# Shaping an antibody against a dUTPase surface

A protein surface that mixes hydrophobic strands with polar, charged loops poses a chemical problem: a binder must cover the hydrocarbon without burying polar groups unpaired. Here that surface belonged to deoxyuridine 5'-triphosphate nucleotidohydrolase (dUTPase) from Weeksellaceae, and the binder was an antibody Fv. Every structure and binding effect described was computed rather than measured.

Target: MKVKVINISKHALPEYKTALSAGMDLTANIDAPIELKPLERRLIPTGLSIELPAGYEAQVRPRSGMALKYGLTCLNSPGTIDADYRGEIGVILANVSNEAVTINDGERIAQLVIAKHETVEWEESNALNETERGAGGFGSTGKQ

Starting design: VH: QVQLLESGAVLARPGTSVKISCKASGFTFKGFAMHWVKQRPGQGLEWIGGNNAHYGYTMYDPKFQGRVTITADTSTSTVFMELSSLRSEDTAVYYCAREERFYFDYWGQGTLVTVSS VL: DIQMTQSPSSLSASVGDRVTITCKASQDIKNGVSWYQQKPEKAPKSLIYYASNLADGVPSRFSGSGSGTDYTLTISSLQPEDFATYYCLQRGSNPATFGGGTKVEIK

This is the structural model for those sequences.
């Protein structure tokens, strides 16, 4: 699918690493290195704004390598970007390690996942169907 | 429709503080960044800082850091700017502006702050 | 900080003239420029964003162009209501910075 993007950053647009990748790396767009002390959090700009089609969200998620090696996470993971949001995509990085970590311009600090979502209309009910896990039986499925 | 309504003109003495407001309507306040822009009489526009209500984050031009506090109240859809230790060069009109897609698409009417010795 | 050098600082032109205003950034701002019109005693009004996109409700006689460090606002046929001061704004780097302004006088 096509998603319109405005890129005012110093860096190239995010790309999928492989044809089967679910996410793209987001890069920091900062003028000088940022030091994150232990337990410190910071909003890191990306210089990107996107226009998602209706029925889609974007999610800002930690990169597993950054989390494991440096103790860096996205504090609000997953950060949700609604289809009507046109502001800058930011990354709320948090350092949950006991050592300071430096973020440099252009580093890949998070991943962006585009996902389809549903919206619900509630139907209030007095009863819900039984399922195999609730009934303790075998093989059968609820109907609805 | 989008409207940004700023608080009324202020006359203040040097060394004191002023807090002005910008009440937003016609849009979901939490989805946007709100900025303050200074204009001295007969002069150009100067960015002071902004509050991104989506992230709950505030940024400032370093020239104003330490004297300006920008806050937001999402329950009233209002952004505030407080400027302390007032000087004569702080005499200016202060505009609030909404940002989307990296530009200021809507502006308040401006608040005149006069600092008189 | 990115410096935005706007020129000219003022100009006089007749109704129907083509008017060109330029902004030069001290470094590449990747089309992160917007243009504003301000009339005396009024708030600024957005004209152009992302270098060349018309803001909603802006007449088509306004256009923006440029890339890299050099950006231009053009008014193809000046109208009486276009008497104003024009500003560029860069958002490619914090702090955001405005150009010095261009006062357009109609004669």
């Amino acid at each position: 699918m096509k998603v319109k993007v405005i890129n005012i950053s110093k860096h190239a647009l995010p790309e999928y690493k492989t044809a089967l990748s679910a996410g793209m790396d987001l890069t920091a767009n900062i003028d000088a290195p940022i030091e994150l002390k232990p337990l410190e959090r910071r909003l890191i700009p990306t210089g990107l704004s996107i226009e998602l089609p209706a029925g889609y969200e974007a999610q800002v998620r930690p990169r597993s390598g950054m989390a494991l090696k440096y103790g860096l996470t996205c504090l609000n993971s997953p950060g949700t970007i609604d289809a009507d949001y046109r502001g800058e995509i930011g990354v709320i990085l948090a350092n949950v390690s006991n050592e300071a970590v430096t973020i440099n311009d252009g580093e890949r600090i998070a991943q962006l996942v585009i996902a389809k979502h549903e919206t619900v209309e509630w139907e209030e009910s007095n009863a819900l169907n039984e399922t195999e896990r609730g009934a303790g039986g075998f093989g059968s499925t609820g109907k609805q | 429709q989008v409207q940004l309504l700023e608080s009324g003109a202020v006359l203040a003495r040097p060394g004191t503080s002023v807090k002005i407001s910008c009440k937003a309507s016609g849009f979901t306040f939490k989805g946007f960044a709100m900025h303050w822009v200074k204009q001295r009489p007969g002069q150009g526009l100067e960015w002071i800082g902004g509050n991104n209500a989506h992230y709950g984050y505030t940024m400032y031009d370093p020239k104003f850091q330490g004297r300006v506090t920008i806050t937001a109240d999402t329950s009233t859809s209002t952004v505030f700017m407080e400027l302390s230790s007032l000087r004569s060069e702080d005499t200016a009109v202060y505009y609030c502006a909404r940002e989307e897609r990296f530009y200021f698409d809507y502006w308040g009417q401006g608040t005149l702050v006069t600092v008189s010795s | 900080d990115i410096q935005m050098t706007q020129s000219p600082s003022s100009l006089s032109a007749s109704v129907g003239d083509r008017v060109t205003i330029t902004c030069k950034a001290s470094q590449d701002i990747k089309n992160g420029v917007s243009w504003y019109q301000q009339k005396p005693e009024k708030a600024p009004k957005s004209l152009i964003y992302y270098a060349s996109n018309l803001a909603d409700g802006v007449p088509s006689r306004f256009s923006g162009s440029g890339s890299g460090t050099d950006y231009t606002l053009t008014i193809s046929s000046l109208q009486p209501e276009d008497f104003a001061t024009y500003y560029c704004l860069q958002r490619g780097s914090n702090p955001a910075t405005f150009g010095g302004g261009t006062k357009v006088e109609i004669k």

Numbering is sequential along each chain. Binder residues carry the label VH or VL, and unlabelled residues are the target's.

Initially, VH F102 in CDR-H3 lay against target I6, I8, G47, L48, S49 and E88. VH Y55 in CDR-H2 covered target L43, G90 and I92, while VL reached target I6 through S9, and D31.

## VH F102S with VL Y50I/S93M

The binder with VH F102S and VL Y50I/S93M was predicted to bind far less avidly than the running best, then the starting design. It could not be placed reliably, so its contacts were unknown. Removing the rings of VH F102 and VL Y50, both against target I6 and I8, plausibly uncovered that patch, but VL S93 also gave up its hydroxyl for target D31.

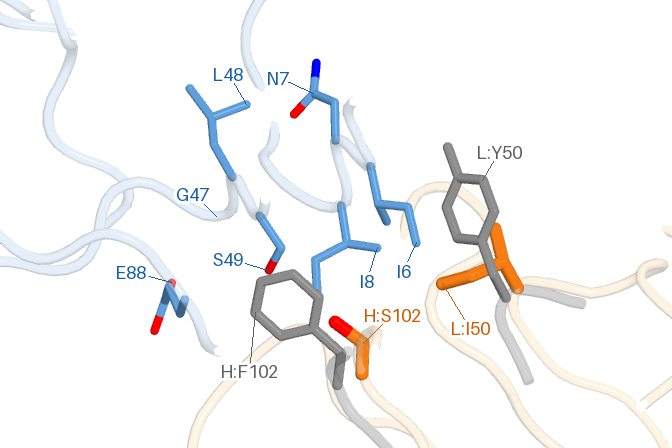
VH F102S and VL Y50I near target I6, N7 and I8, with old side chains gray, new ones orange and target residues blue. In every panel, a dashed line is a polar contact in that particular model; the discussion ignores those that don't recur across predictions.

## VH R101D/F102Y

Adding VH R101D/F102Y was expected to make binding much weaker. VH R101 had touched target I6 and shared a backbone hydrogen bond with R86. No dependable pose emerged; the reversed charge and the added ring hydroxyl were both possible causes.

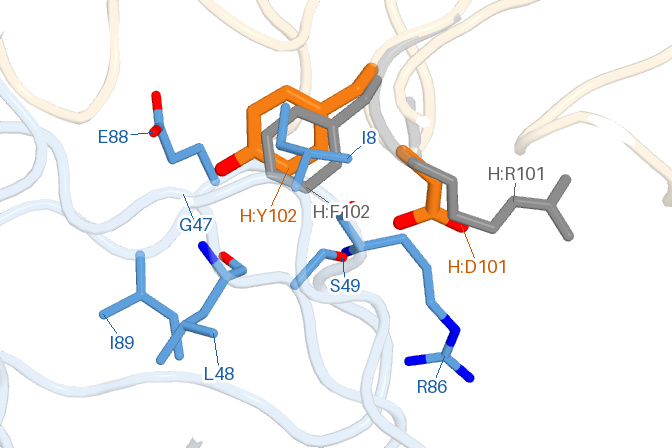
VH R101D/F102Y laid onto the earlier pose, near target I8, S49, R86 and E88.

## VH H54N with VL K30L/S93V

For VH H54N with VL K30L/S93V, the computed effect on binding was strongly unfavorable. VH H54 had rested against target Y85, VL K30 against I8 and S9, and VL S93 had hydrogen-bonded to D31. Valine cannot supply that bond, but the candidate's uncertain placement left the cause open.

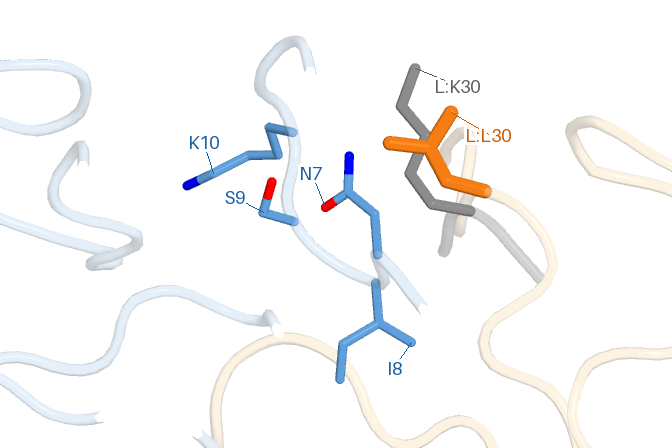
VL K30L beside target N7, I8, S9 and K10.

## VH Y55P/R101K/F102N

Had VH Y55P/R101K/F102N been adopted, the target would have been held far more weakly, according to the prediction. No trustworthy complex was obtained. Lysine preserved the charge, so suspicion fell mainly on the loss of the rings covering the target's L43 and I6 patches.

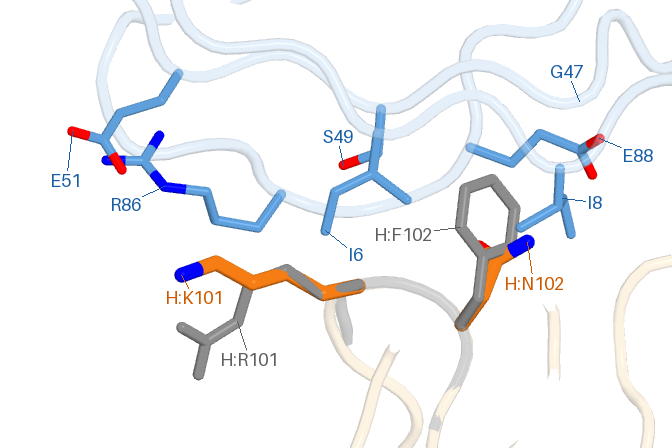
VH R101K/F102N laid onto the earlier pose, near target I6, I8 and R86.

## VH Y55R with VL S93Q

Predicted affinity after VH Y55R with VL S93Q stood far below that of the running best. The new contacts were unresolved. VH Y55 had combined hydrophobic contact with a hydrogen bond to the target's G90 backbone, a role that flexible, charged arginine probably filled poorly, although VL S93Q may have contributed.

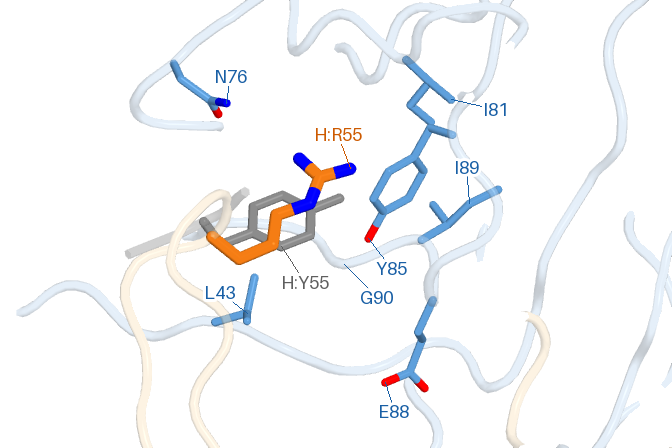
VH Y55R near target L43, Y85 and G90.

## VL Y50Q

The binder with VL Y50Q was predicted to bind less avidly than the running best, still the starting design. Tyrosine had spanned target I6, N7 and I8 and hydrogen-bonded to the N7 backbone. Glutamine reached only I6, suggesting that a broad ring suited this stretch better than a slender amide.

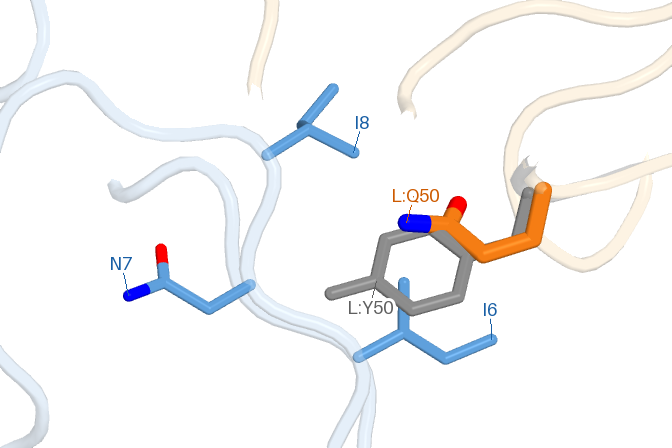
VL Y50Q beside target I6, N7 and I8.

## VH A33P

Adding VH A33P was expected to make binding tighter, and this candidate became the running best. Alanine had made no lasting contact, whereas proline met target G87. Nearby, VH T28 gained a hydrogen bond to target D84, and VH G31 a backbone-to-backbone bond with R86. Because proline restricts the backbone, it may have set CDR-H1 in a shape complementary to this target loop.

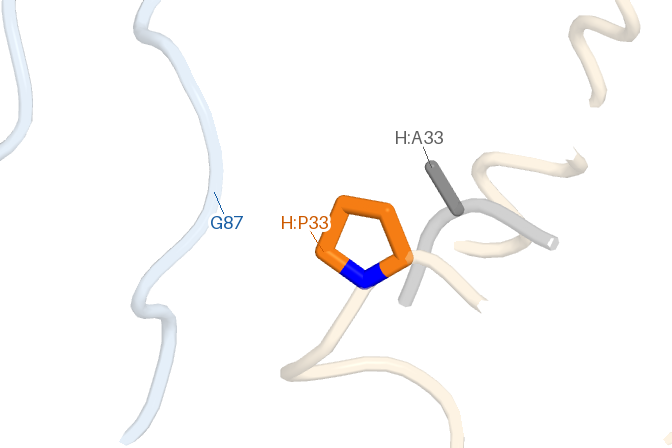
VH A33P beside target G87.

## VH E100N with VL Y49I

For VH E100N with VL Y49I, the computed effect on binding was favorable, and both were carried forward. The contacts did not readily explain it. Glutamate had formed a salt bridge with target R86, which asparagine only grazed. VL Y49 had already lost its initial contact with target I6, and isoleucine found no steady partner either. VL Q27 gained a hydrogen bond to target D31, but VL Y50 let go of N7 and I8.

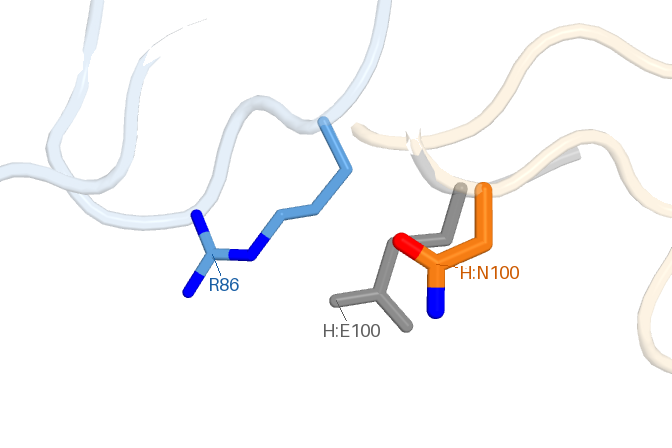
VH E100N beside target R86.

## VH T28N/R101M with VL Q27K

With VH T28N/R101M and VL Q27K adopted, the target was predicted to be held more tightly, giving a new running best. Methionine kept arginine's contacts with target I6, S49 and R86, including the backbone bond, and added I50 and E51. VL K27 turned the hydrogen bond with target D31 into a salt bridge. VH N28 retained the bond to D84, while VH H54 lost one to the T80 backbone. Broader packing and charge pairing were both plausible contributors, but neither was isolated.

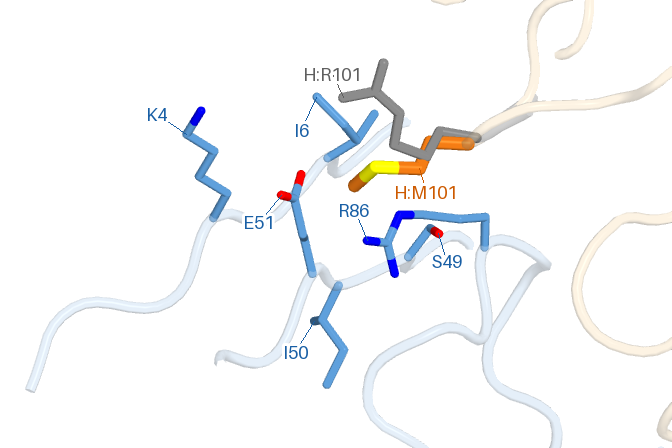
VH R101M among target I6, S49, I50, E51 and R86.

## VH N28S/K30Q/G31S

Computed affinity after VH N28S/K30Q/G31S stood about level with that of the running best, which was retained. VH S28 lost the hydrogen bond to target D84, but VH S31 gained one to the D84 backbone and kept the bond with R86, so the changes may have cancelled. VH position 30 only brushed target Y85 with either side chain.

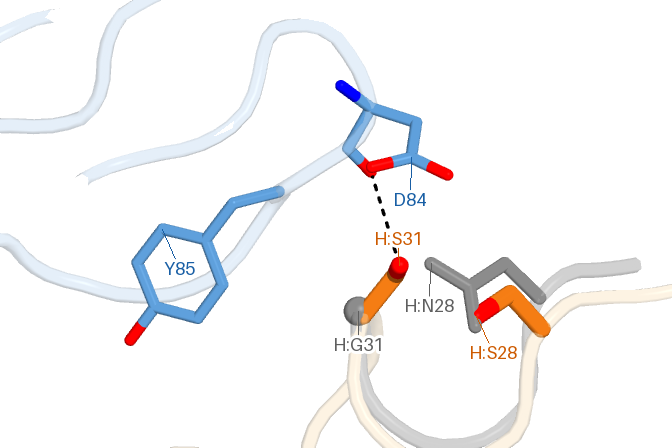
VH N28S/G31S beside target D84 and Y85.

## VL S93R

The binder with VL S93R was predicted to bind about as avidly as the running best, and the substitution was not kept. Arginine lay against target D31 and replaced serine's hydrogen bond with a salt bridge. With VL K27 already paired to that carboxylate, another positive charge perhaps offered little.

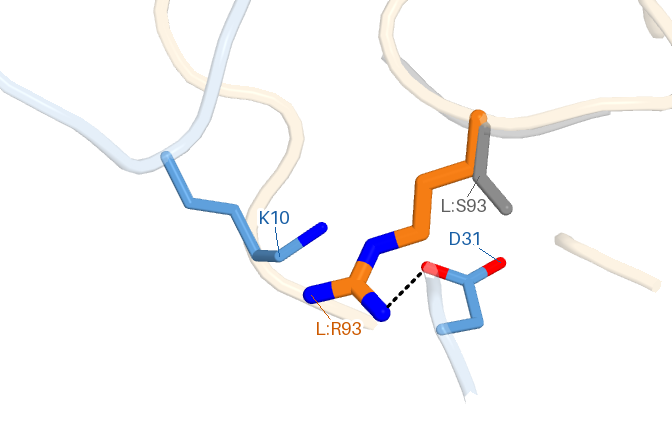
VL S93R near target K10 and D31.

## VH M101F/F102S

Adding VH M101F/F102S was expected to make binding much weaker. VH F101 reached the same target residues as methionine, but VH S102 scarcely met I8 and lost the rest of the old ring's contacts. The vacated patch was the more visible explanation, though this candidate could not separate the substitutions.

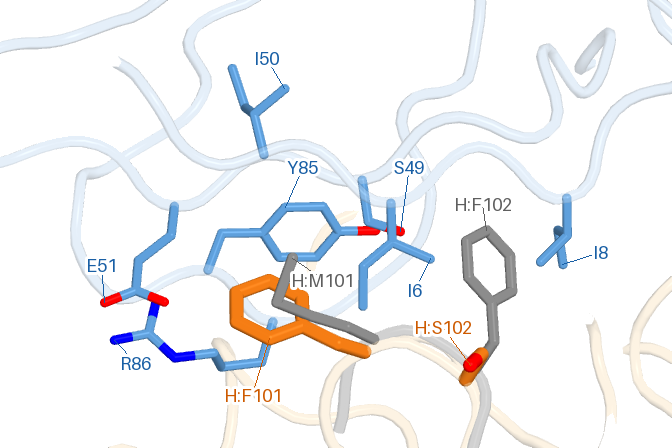
VH M101F/F102S near target I6, I8, S49 and R86.

## VH N28D/F32S/P33A

For VH N28D/F32S/P33A, the computed effect on binding was strongly unfavorable. VH D28 put a negative charge beside target D84, where asparagine had hydrogen-bonded. The contacts of VH F32 with R86 and VH P33 with G87 disappeared, and VH M101 lost I6, S49 and I50. Repulsion and a looser CDR-H1 may together have unsettled CDR-H3.

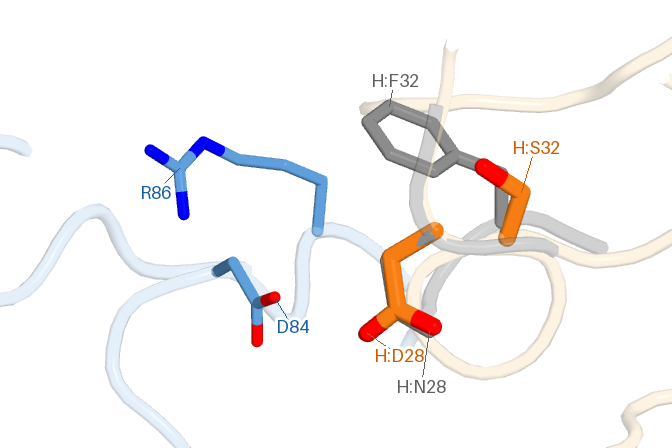
VH N28D/F32S beside target D84 and R86.

## VH F102S

Had VH F102S been adopted alone, the predicted hold on the target would have been weaker. Of the surface that phenylalanine covered, serine retained only target I8. Gains elsewhere did not compensate: VH M101 reached V5, VL K30 reached S9, and VL Y50 regained its bond to the N7 backbone. The setback was smaller than with VH M101F/F102S, suggesting that VH M101F had carried its own cost in that pairing.

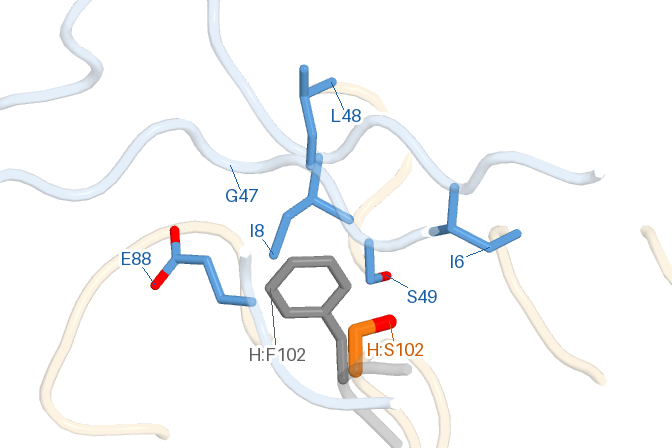
VH F102S among target I6, I8, G47, L48, S49 and E88.

## VH N100W/F102L with VL Y50R

Predicted affinity after VH N100W/F102L with VL Y50R stood far below that of the running best. VH W100 leaned on target R86 and VL R50 kept contact with I6, but VH L102 reached only I8, and VH M101 lost I50. Leucine's hydrophobicity apparently could not replace a flat ring, although the accompanying substitutions may have shared the blame.

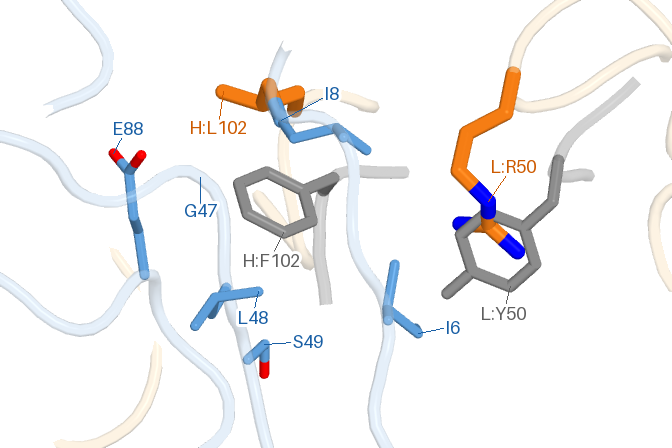
VH F102L and VL Y50R near target I6, I8 and S49.

## The final design and what this target wants

The best design carried VH T28N/A33P/E100N/R101M and VL Q27K/Y49I. It was predicted to bind far better than the start, with a confidently modelled interface.

Final design: VH: QVQLLESGAVLARPGTSVKISCKASGFNFKGFPMHWVKQRPGQGLEWIGGNNAHYGYTMYDPKFQGRVTITADTSTSTVFMELSSLRSEDTAVYYCARENMFYFDYWGQGTLVTVSS VL: DIQMTQSPSSLSASVGDRVTITCKASKDIKNGVSWYQQKPEKAPKSLIIYASNLADGVPSRFSGSGSGTDYTLTISSLQPEDFATYYCLQRGSNPATFGGGTKVEIK

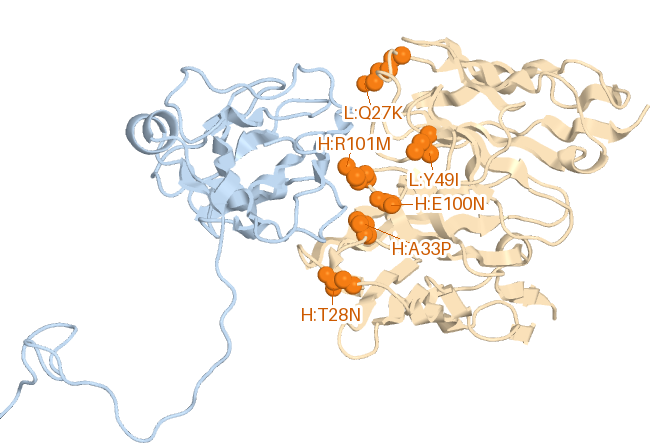
The whole final complex, with the target pale blue, the binder pale orange and side chains that differ from the start as orange spheres.

The predictions favored broad hydrophobic cover over the target's strands: phenylalanine at VH 102 across I6, I8 and G47 to S49, and tyrosine at VL 50 against I6. Single substitutions supported both choices. Methionine at VH 101, reaching target I50 and E51, and tyrosine at VH 55, over L43, G90 and I92, were supported only by combined changes.

Along the target loop from D84 to G87, the predictions favored proline at VH 33, accompanied by a neutral hydrogen-bonding side chain at VH 28, a ring at VH 32, and backbone bonds from VH 31 and VH 101 to R86. Lysine at VL 27 and serine at VL 93 partnered target D31.

The predictions argued against trading the central rings for small or polar side chains and, less directly, against placing an acid beside target D84. Salt bridges alone were a poor guide: one to R86 vanished in a candidate with better predicted binding, and an extra one to D31 brought no clear gain.